How does a small protein grip a surface where greasy side chains lie interspersed with polar and charged ones? This site on a bacterial UspA domain-containing protein poses that problem: a 94-residue minibinder must cover exposed leucines, valines and methionines while accommodating the hydroxyls, acids and bases around them. All structures here are computed, and each sequence change is judged by how a model rates the interface, with nothing measured.

Target sequence: MIPNIKSILYVSDIEDGSRPAFRMAVSLAKQYDASVTFLHVIVPMPDSVKVALQNTLSVETYAKMQSDGVSKLKEIIGERIDAFCSSELGNLEWAPKFETLIAQGAIHHEIIEAAARQGADMIVMGTRTHSATKQFFMGSTANKVMRYCDVPVLVVPLS

Starting binder: GPLELDAEEERALRWLARVLRRAARREGLSFAFSLEDEPDEPGDLQVAVDREEGVLRMWIRDPDDDDPDRLREMAPLPLTPEVLRELKEAARRQ

Predicted starting complex, target first:
Amino acid sequence: MIPNIKSILYVSDIEDGSRPAFRMAVSLAKQYDASVTFLHVIVPMPDSVKVALQNTLSVETYAKMQSDGVSKLKEIIGERIDAFCSSELGNLEWAPKFETLIAQGAIHHEIIEAAARQGADMIVMGTRTHSATKQFFMGSTANKVMRYCDVPVLVVPLS
Amino acid sequence: GPLELDAEEERALRWLARVLRRAARREGLSFAFSLEDEPDEPGDLQVAVDREEGVLRMWIRDPDDDDPDRLREMAPLPLTPEVLRELKEAARRQ
């Protein structure tokens, strides 16, 4: 059976350098009429830093600060999606359905878990290239995702 | 508008930076801090005030990346009036 691609997991950095990978994910979503899940993975604080903050703030303030931080990231990502749609898709009748997911943990593990949980048909992610050789950094994240994920992974060079 | 900090709030944030520096040392991590958007010096753990977004931004060096200078961002920590008040109170107790 030929695969039917209806759910694309895009792995995002917040930085502008990720735009080529994001454009590719949107291009594929247009071809397949697929949704795009915008995944951003944050890394956890070191334990002694977490404990230091917990000892400094009240339990209620610490919990709210953490929740507000995730909400702030969702807001920033939403603004980037809106800006992309306005500037690059503004004359089109079509835009993909976007969902935003924030995960925290080991980056490759969270990517693989999100792909399974969202029922993604493929993953799109970027990786940097060596400035001198123009060859990919096969960073540990992309390498591990390709080795352990059981859906197709498209790796896009980021200059 | 951008976050504005009074002198006591800046002192409380610098006190917090000293607390976080000691915590980073327990993890074997060098530490950099700035009240501006970007620390002037490198560090394994970097913390800066982003006045435009009103948050502390935090980054940590990824030891497993093949780029030895790769920093990974942690969740930003909003500097709400409640957070700033509690930081000032904690700093005064020291």

Every swap is in the binder. Each variant is made from and compared with the template, the best design so far, which is replaced only when a variant outranks it.

What happens when p.Ile60Val, p.Glu73Leu, p.Ala75Ile and p.Glu86Val are made together? The variant ranks about the same. Binder Ile75 reaches target Ile42, Gln66, Gly69 and Val70, where alanine made only slight contact. Position 73, however, loses its backbone hydrogen bond to target Val43, and position 86 its bonds to target Ser58 and Thr61, so the changes may cancel.

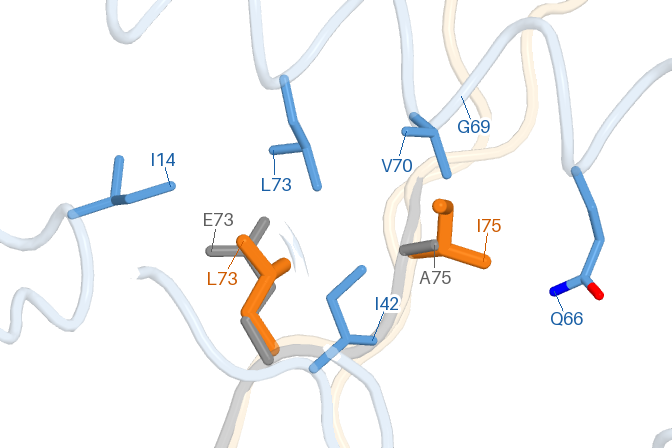
The swaps p.Ala75Ile and p.Glu73Leu near target Ile42, Val70 and Leu73, with old side chains gray, new ones orange and target residues blue. Here and below, any dashes link polar atoms that lie close in one sampled model; a bond that most other predictions lack is treated as absent in the text.

How does the binder fare with p.Ala23Glu, p.Asp64Glu, p.Asp66Ala and p.Glu82Ala? There is no predicted gain or loss. The longer acid at loop position 64 forms a salt bridge with target Lys144, while Glu23, in the binder's first helix, gives up alanine's backbone bond to target Ser48 and its contact with Val49.

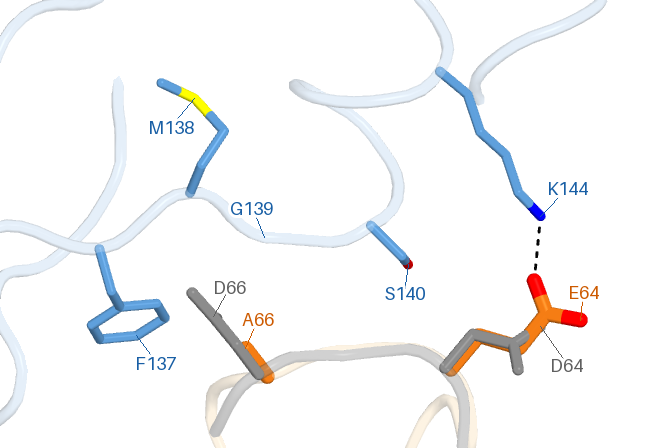
The swaps p.Asp66Ala and p.Asp64Glu beside target Phe137, Ser140 and Lys144.

What follows from p.Arg72Thr with p.Glu82Asp? The ranking holds steady. Threonine in this binder loop still touches target Val43 but lacks arginine's reach to Ile107 and Thr141, which suggests those contacts are dispensable here.

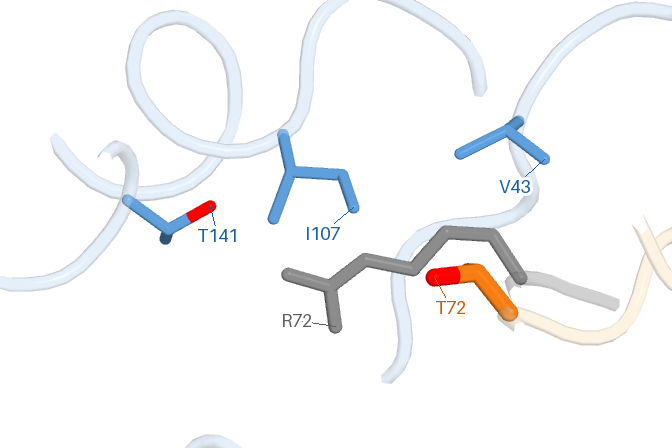
The swap p.Arg72Thr with target Val43, Ile107 and Thr141.

What do the aromatic swaps p.Leu16Trp, p.Ala23Trp, p.Glu73Tyr and p.Met74Tyr do? Predicted binding is essentially unchanged. Binder Trp16 spreads over target Ala52, Leu53 and Thr56, and Tyr74 keeps methionine's contacts with target Val43 and Met45. The backbone bonds from binder positions 23 and 73 disappear, possibly offsetting the added coverage.

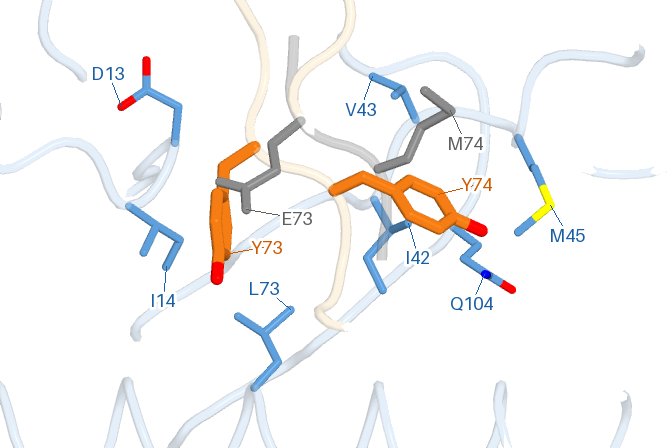
The swaps p.Met74Tyr and p.Glu73Tyr near target Ile14, Val43, Met45 and Leu73.

Where do p.Ala23Tyr, p.Ala75Val, p.Glu86Asp and p.Ala90Ile leave the design? It stays level with the template. Binder Val75 fills the spot isoleucine occupied earlier, and Ile90 meets target Leu57. Meanwhile Tyr23 trades target Ser48 and Val49 for Ala52, and Asp86 loses hold of the target. Again, new nonpolar contact comes with lost hydrogen bonds.

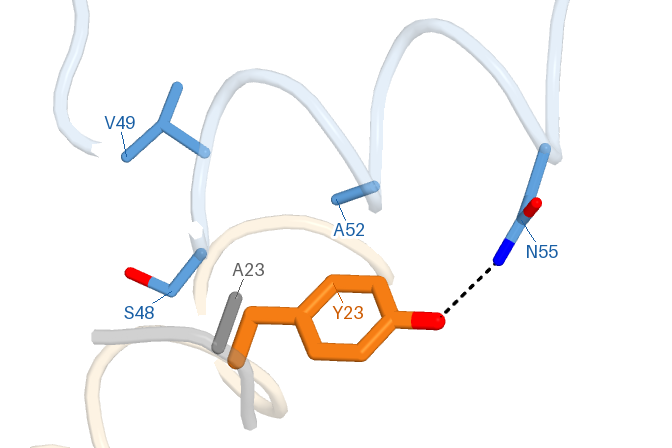
The swap p.Ala23Tyr beside target Ser48, Val49 and Ala52.

What is the effect of p.Leu20Phe and p.Val83Gln? By the model, the variant is about as likely to bind. Phenylalanine in the binder's first helix retains target Leu53 and adds Val49, so this greasy patch appears to accept a ring. Binder Gln83 lies against target Met65, as valine did.

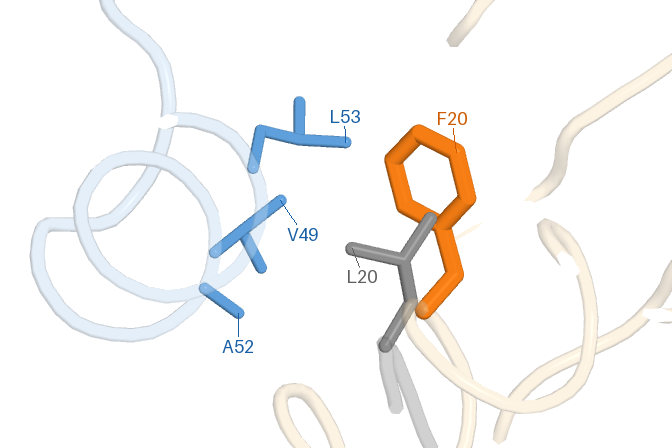
The swap p.Leu20Phe with target Val49, Ala52 and Leu53.

How does the model rate p.Asp67Phe plus p.Glu86Trp? It sees little difference. Binder Phe67 settles against target Arg128, which aspartate only grazed. Trp86, in the second helix, loses glutamate's hydrogen bonds to target Ser58 and Thr61, so those bonds seem optional.

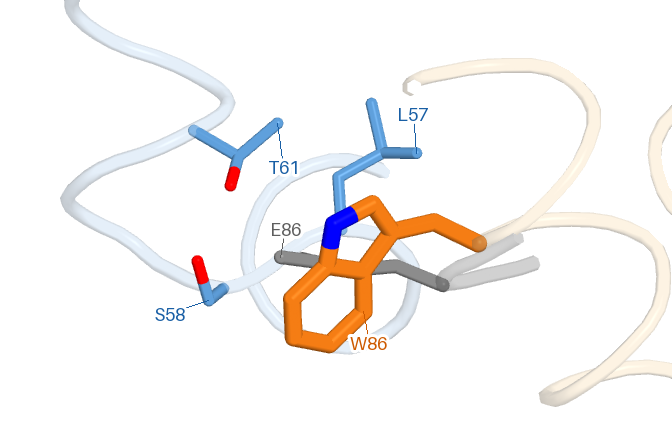
The swap p.Glu86Trp near target Leu57, Ser58 and Thr61.

What comes of the charge changes p.Glu27Lys and p.Leu29Glu? They leave the ranking where it was. Binder Lys27 drops glutamate's hydrogen bonds to target Ser48, and Glu29 abandons target Pro46. New contacts with target Val49, from binder Leu20, Leu45 and Met58, may compensate.

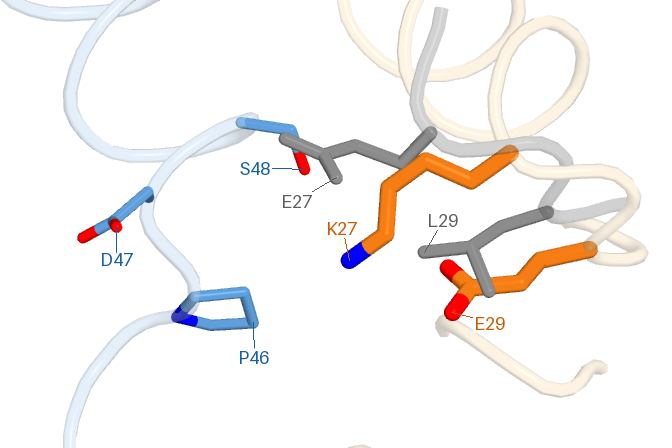
The swaps p.Glu27Lys and p.Leu29Glu beside target Pro46, Asp47 and Ser48.

And what of p.Glu27Asp with p.Glu53Asn? The predicted effect is neutral. The shorter acid at binder position 27 keeps a hydrogen bond to target Ser48. Uncharged Asn53 still touches target Lys72 without the salt bridge; such pairs often contribute little when water competes for them.

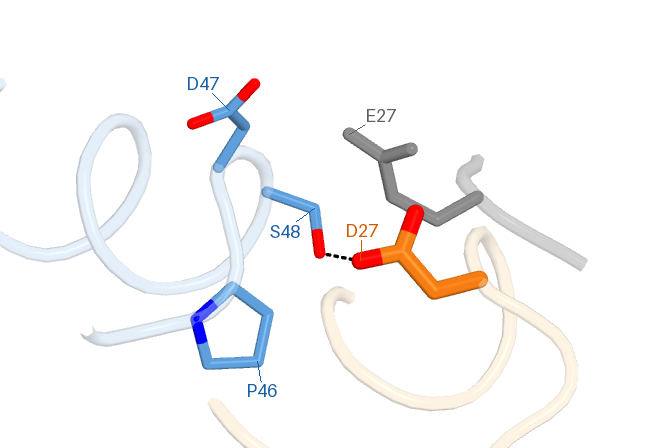
The swap p.Glu27Asp with target Pro46, Asp47 and Ser48.

What results from p.Ala23Leu, p.Asp67Trp, p.Thr80Glu and p.Arg93Glu? This variant ranks alongside the template. Binder Trp67 covers target Arg128, Thr129, His130 and Phe137, far more than aspartate did. Leu23 loses the backbone bond to target Ser48, and neither new glutamate finds a lasting partner.

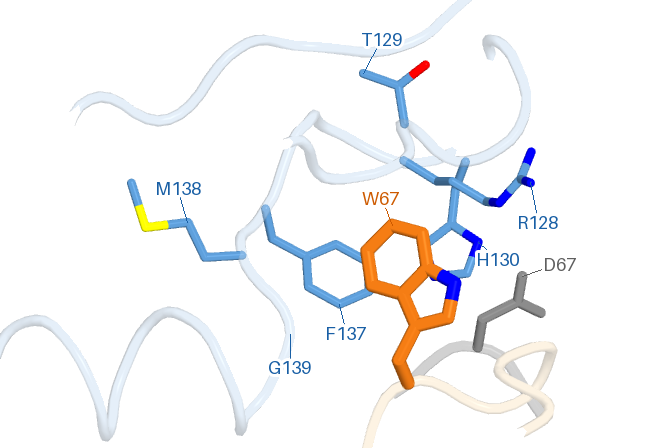
The swap p.Asp67Trp near target Arg128, Thr129, His130 and Phe137.

How do p.Leu29Ser, p.Ile60Met, p.Pro76Ser and p.Glu86His play out? They are predicted to weaken binding. Binder Ser29 leaves target Pro46, His86 loses the bonds to target Ser58 and Thr61, and Ser76 gives up proline's fit against target Gly69 and Leu73. Earlier variants tolerated similar losses at 29 and 86, so suspicion falls on 76, where proline also stiffens the loop, though no swap is isolated.

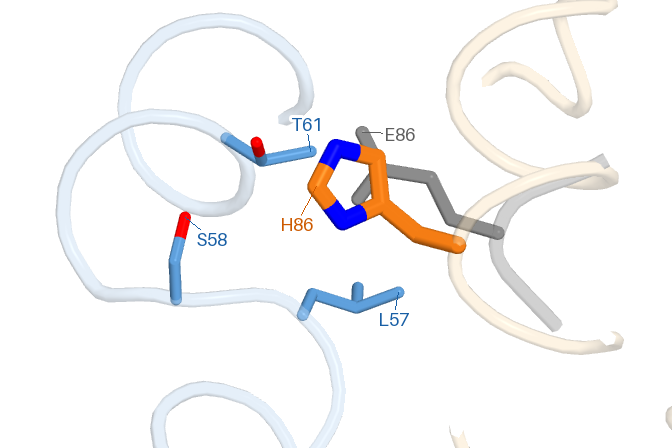
The swap p.Glu86His beside target Leu57, Ser58 and Thr61.

What do the conservative swaps p.Met74Leu and p.Leu77Ile produce? The result is a predicted gain, and this variant becomes the template. Binder Leu74 keeps target Val43 and Met45 while releasing Pro44. Ile77 holds target Met65 and also reaches Leu53. Branched nonpolar side chains plausibly seat this loop better, but the two swaps cannot be credited separately.

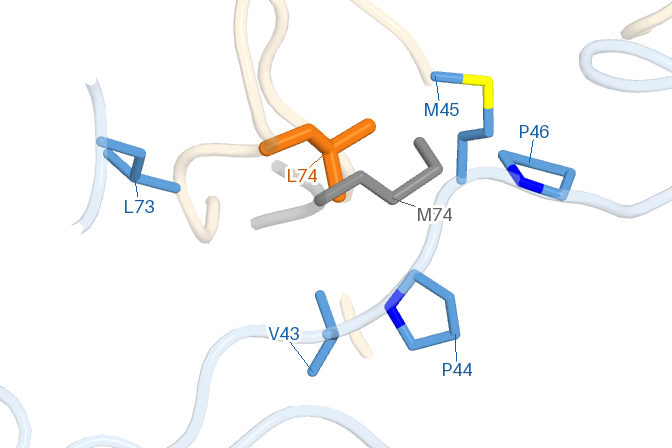
The swap p.Met74Leu with target Val43, Pro44 and Met45.

On this template, what follows from p.Glu27Ala, p.Glu73Asp, p.Pro78Asp and p.Glu86Asp? The ranking hardly moves. Binder Ala27 loses the hydrogen bonds to target Asp47 and Ser48, while the shortened acids keep their polar partners: target Arg80 for position 73, and Ser58 and Thr61 for 86. Binder Asp78 pairs with target Lys72 but sits near the like-charged Asp68.

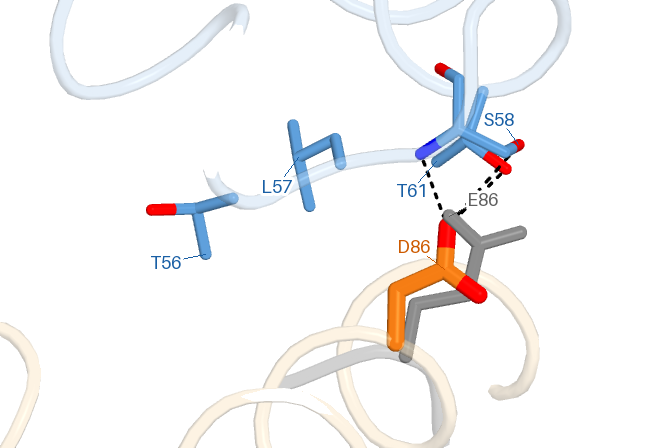
The swap p.Glu86Asp near target Leu57, Ser58 and Thr61.

How does p.Glu27Ala fare alongside p.Val55Ala, p.Asp62His and p.Gln94Ser? The variant ranks better and takes over as the template. Binder His62 rests on target Val43 and Ile107, which aspartate scarcely reached, and a neutral ring should suit those nonpolar residues better than an acid. Binder Arg72 also gains a salt bridge with target Asp13. Ala27, Ala55 and Ser94 make little or no contact, so histidine is a plausible but unproven source of the gain.

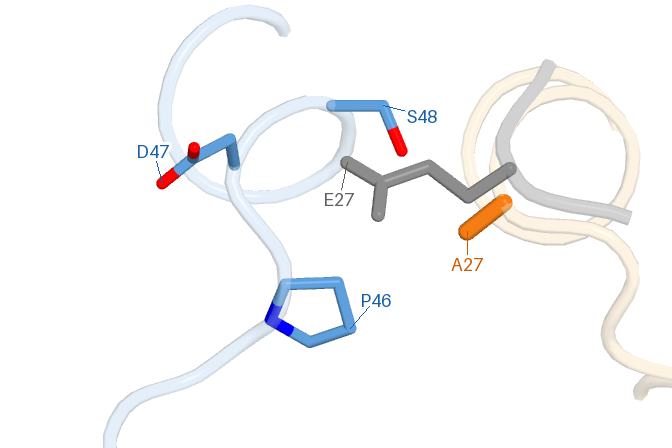
The swap p.Glu27Ala beside target Pro46, Asp47 and Ser48.

What happens with p.Leu16Phe, p.Glu53Gln, p.Pro76Trp and p.Pro78Lys? The model finds no real change. Binder Phe16 engages target Leu53 and Thr56, and Trp76 lies along target Lys72 and Ile76. Gln53 forfeits the salt bridge to target Lys72, and Lys78 leaves target Met65, Asp68 and Gly69. Proline is apparently not required at 76 when a large side chain maintains contact.

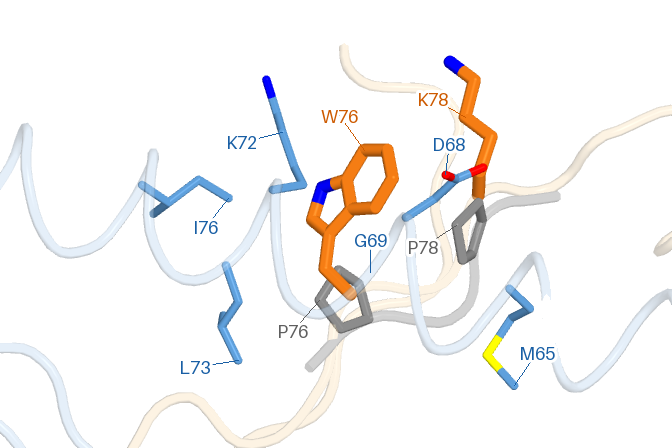
The swaps p.Pro76Trp and p.Pro78Lys near target Met65, Gly69, Lys72 and Ile76.

What is the outcome of p.Ser30Asp with p.Leu74Ala? The variant is less likely to bind, by the model. Binder position 30 has no lasting target contact either way, whereas Ala74 loses target Met45 and only brushes Val43. Since methionine, tyrosine and leucine all covered those residues, lost bulk at 74 is the likelier cause.

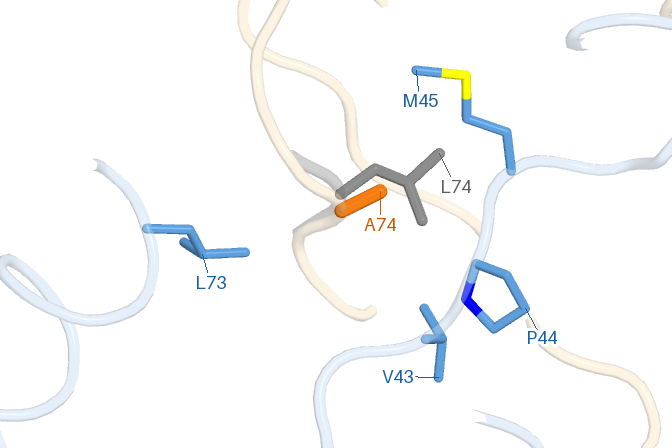
The swap p.Leu74Ala with target Val43, Met45 and Leu73.

What about p.Leu20Lys, p.Ala23Gly, p.Met58Thr and p.Asp64Ala? They bring a large predicted loss. Binder Lys20 puts a charge against greasy target Leu53, and Gly23 loses alanine's fit against target Ser48 and Val49 while perhaps loosening the helix. Ala64 gives up the hydrogen bond to target Ser140 and the salt bridge to Lys144, and Thr58 loses a faint contact with target Met45. Any of these may contribute.

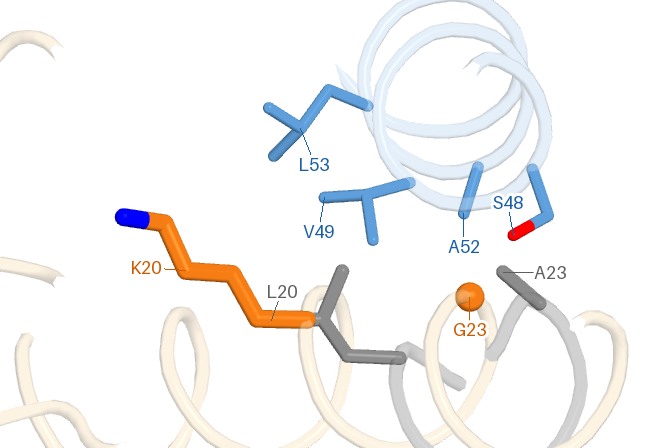
The swaps p.Ala23Gly and p.Leu20Lys beside target Ser48, Val49 and Leu53.

How do p.His62Leu, p.Asp66Leu, p.Arg70His and p.Arg93Thr compare with the template? They rank about equally. Binder Leu62 keeps target Val43 but not Ile107, and Leu66 finds target Met125, Thr141 and Ala142. Binder His70 exchanges arginine's salt bridges with target Asp13 and Glu15 for a hydrogen bond to Glu15. New nonpolar contact may balance the lost charge pairing.

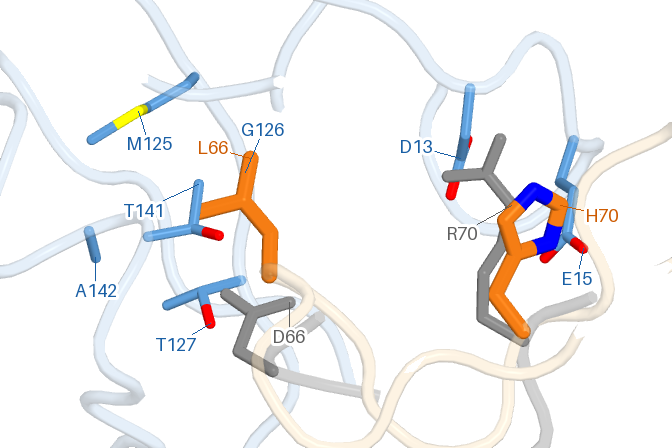
The swaps p.Asp66Leu and p.Arg70His near target Asp13, Glu15, Met125 and Thr141, with the old binder laid onto the new pose.

The best design overall carries p.Met74Leu and p.Leu77Ile together with p.Glu27Ala, p.Val55Ala, p.Asp62His and p.Gln94Ser. It ranks far better than the start, and the model is confident in its interface.

Final binder: GPLELDAEEERALRWLARVLRRAARRAGLSFAFSLEDEPDEPGDLQVAVDREEGALRMWIRHPDDDDPDRLRELAPIPLTPEVLRELKEAARRS

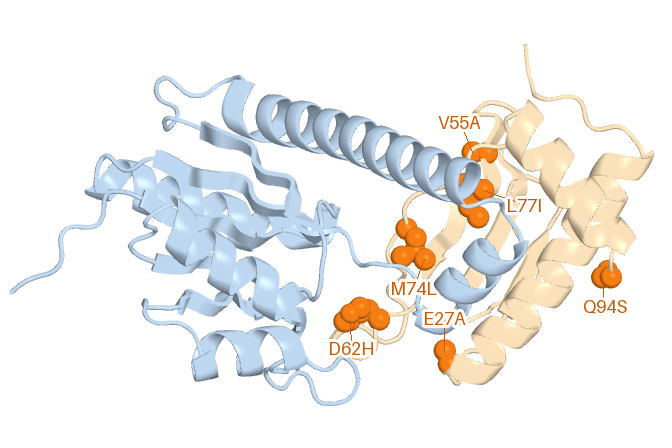
The final complex, with the target pale blue, the binder pale orange and side chains that differ from the start as orange spheres.

The predictions favor a binder whose loop at positions 74 to 78 supplies well-fitted nonpolar contact: leucine at 74 on target Val43 and Met45, isoleucine at 77 between target Leu53 and Met65, and proline or a large ring at 76 beside target Lys72. They also favor an uncharged residue at 62 against target Val43, a hydrophobic one at 20 on target Leu53, and an acid at 64 facing target Ser140 and Lys144. Polar contacts from binder positions 27, 53 and 86 appear negotiable, and extra aromatic bulk brings no net predicted gain. The swaps to avoid are alanine at 74, serine at 76, and the combination of lysine at 20, glycine at 23, threonine at 58 and alanine at 64, bearing in mind that none was tested alone.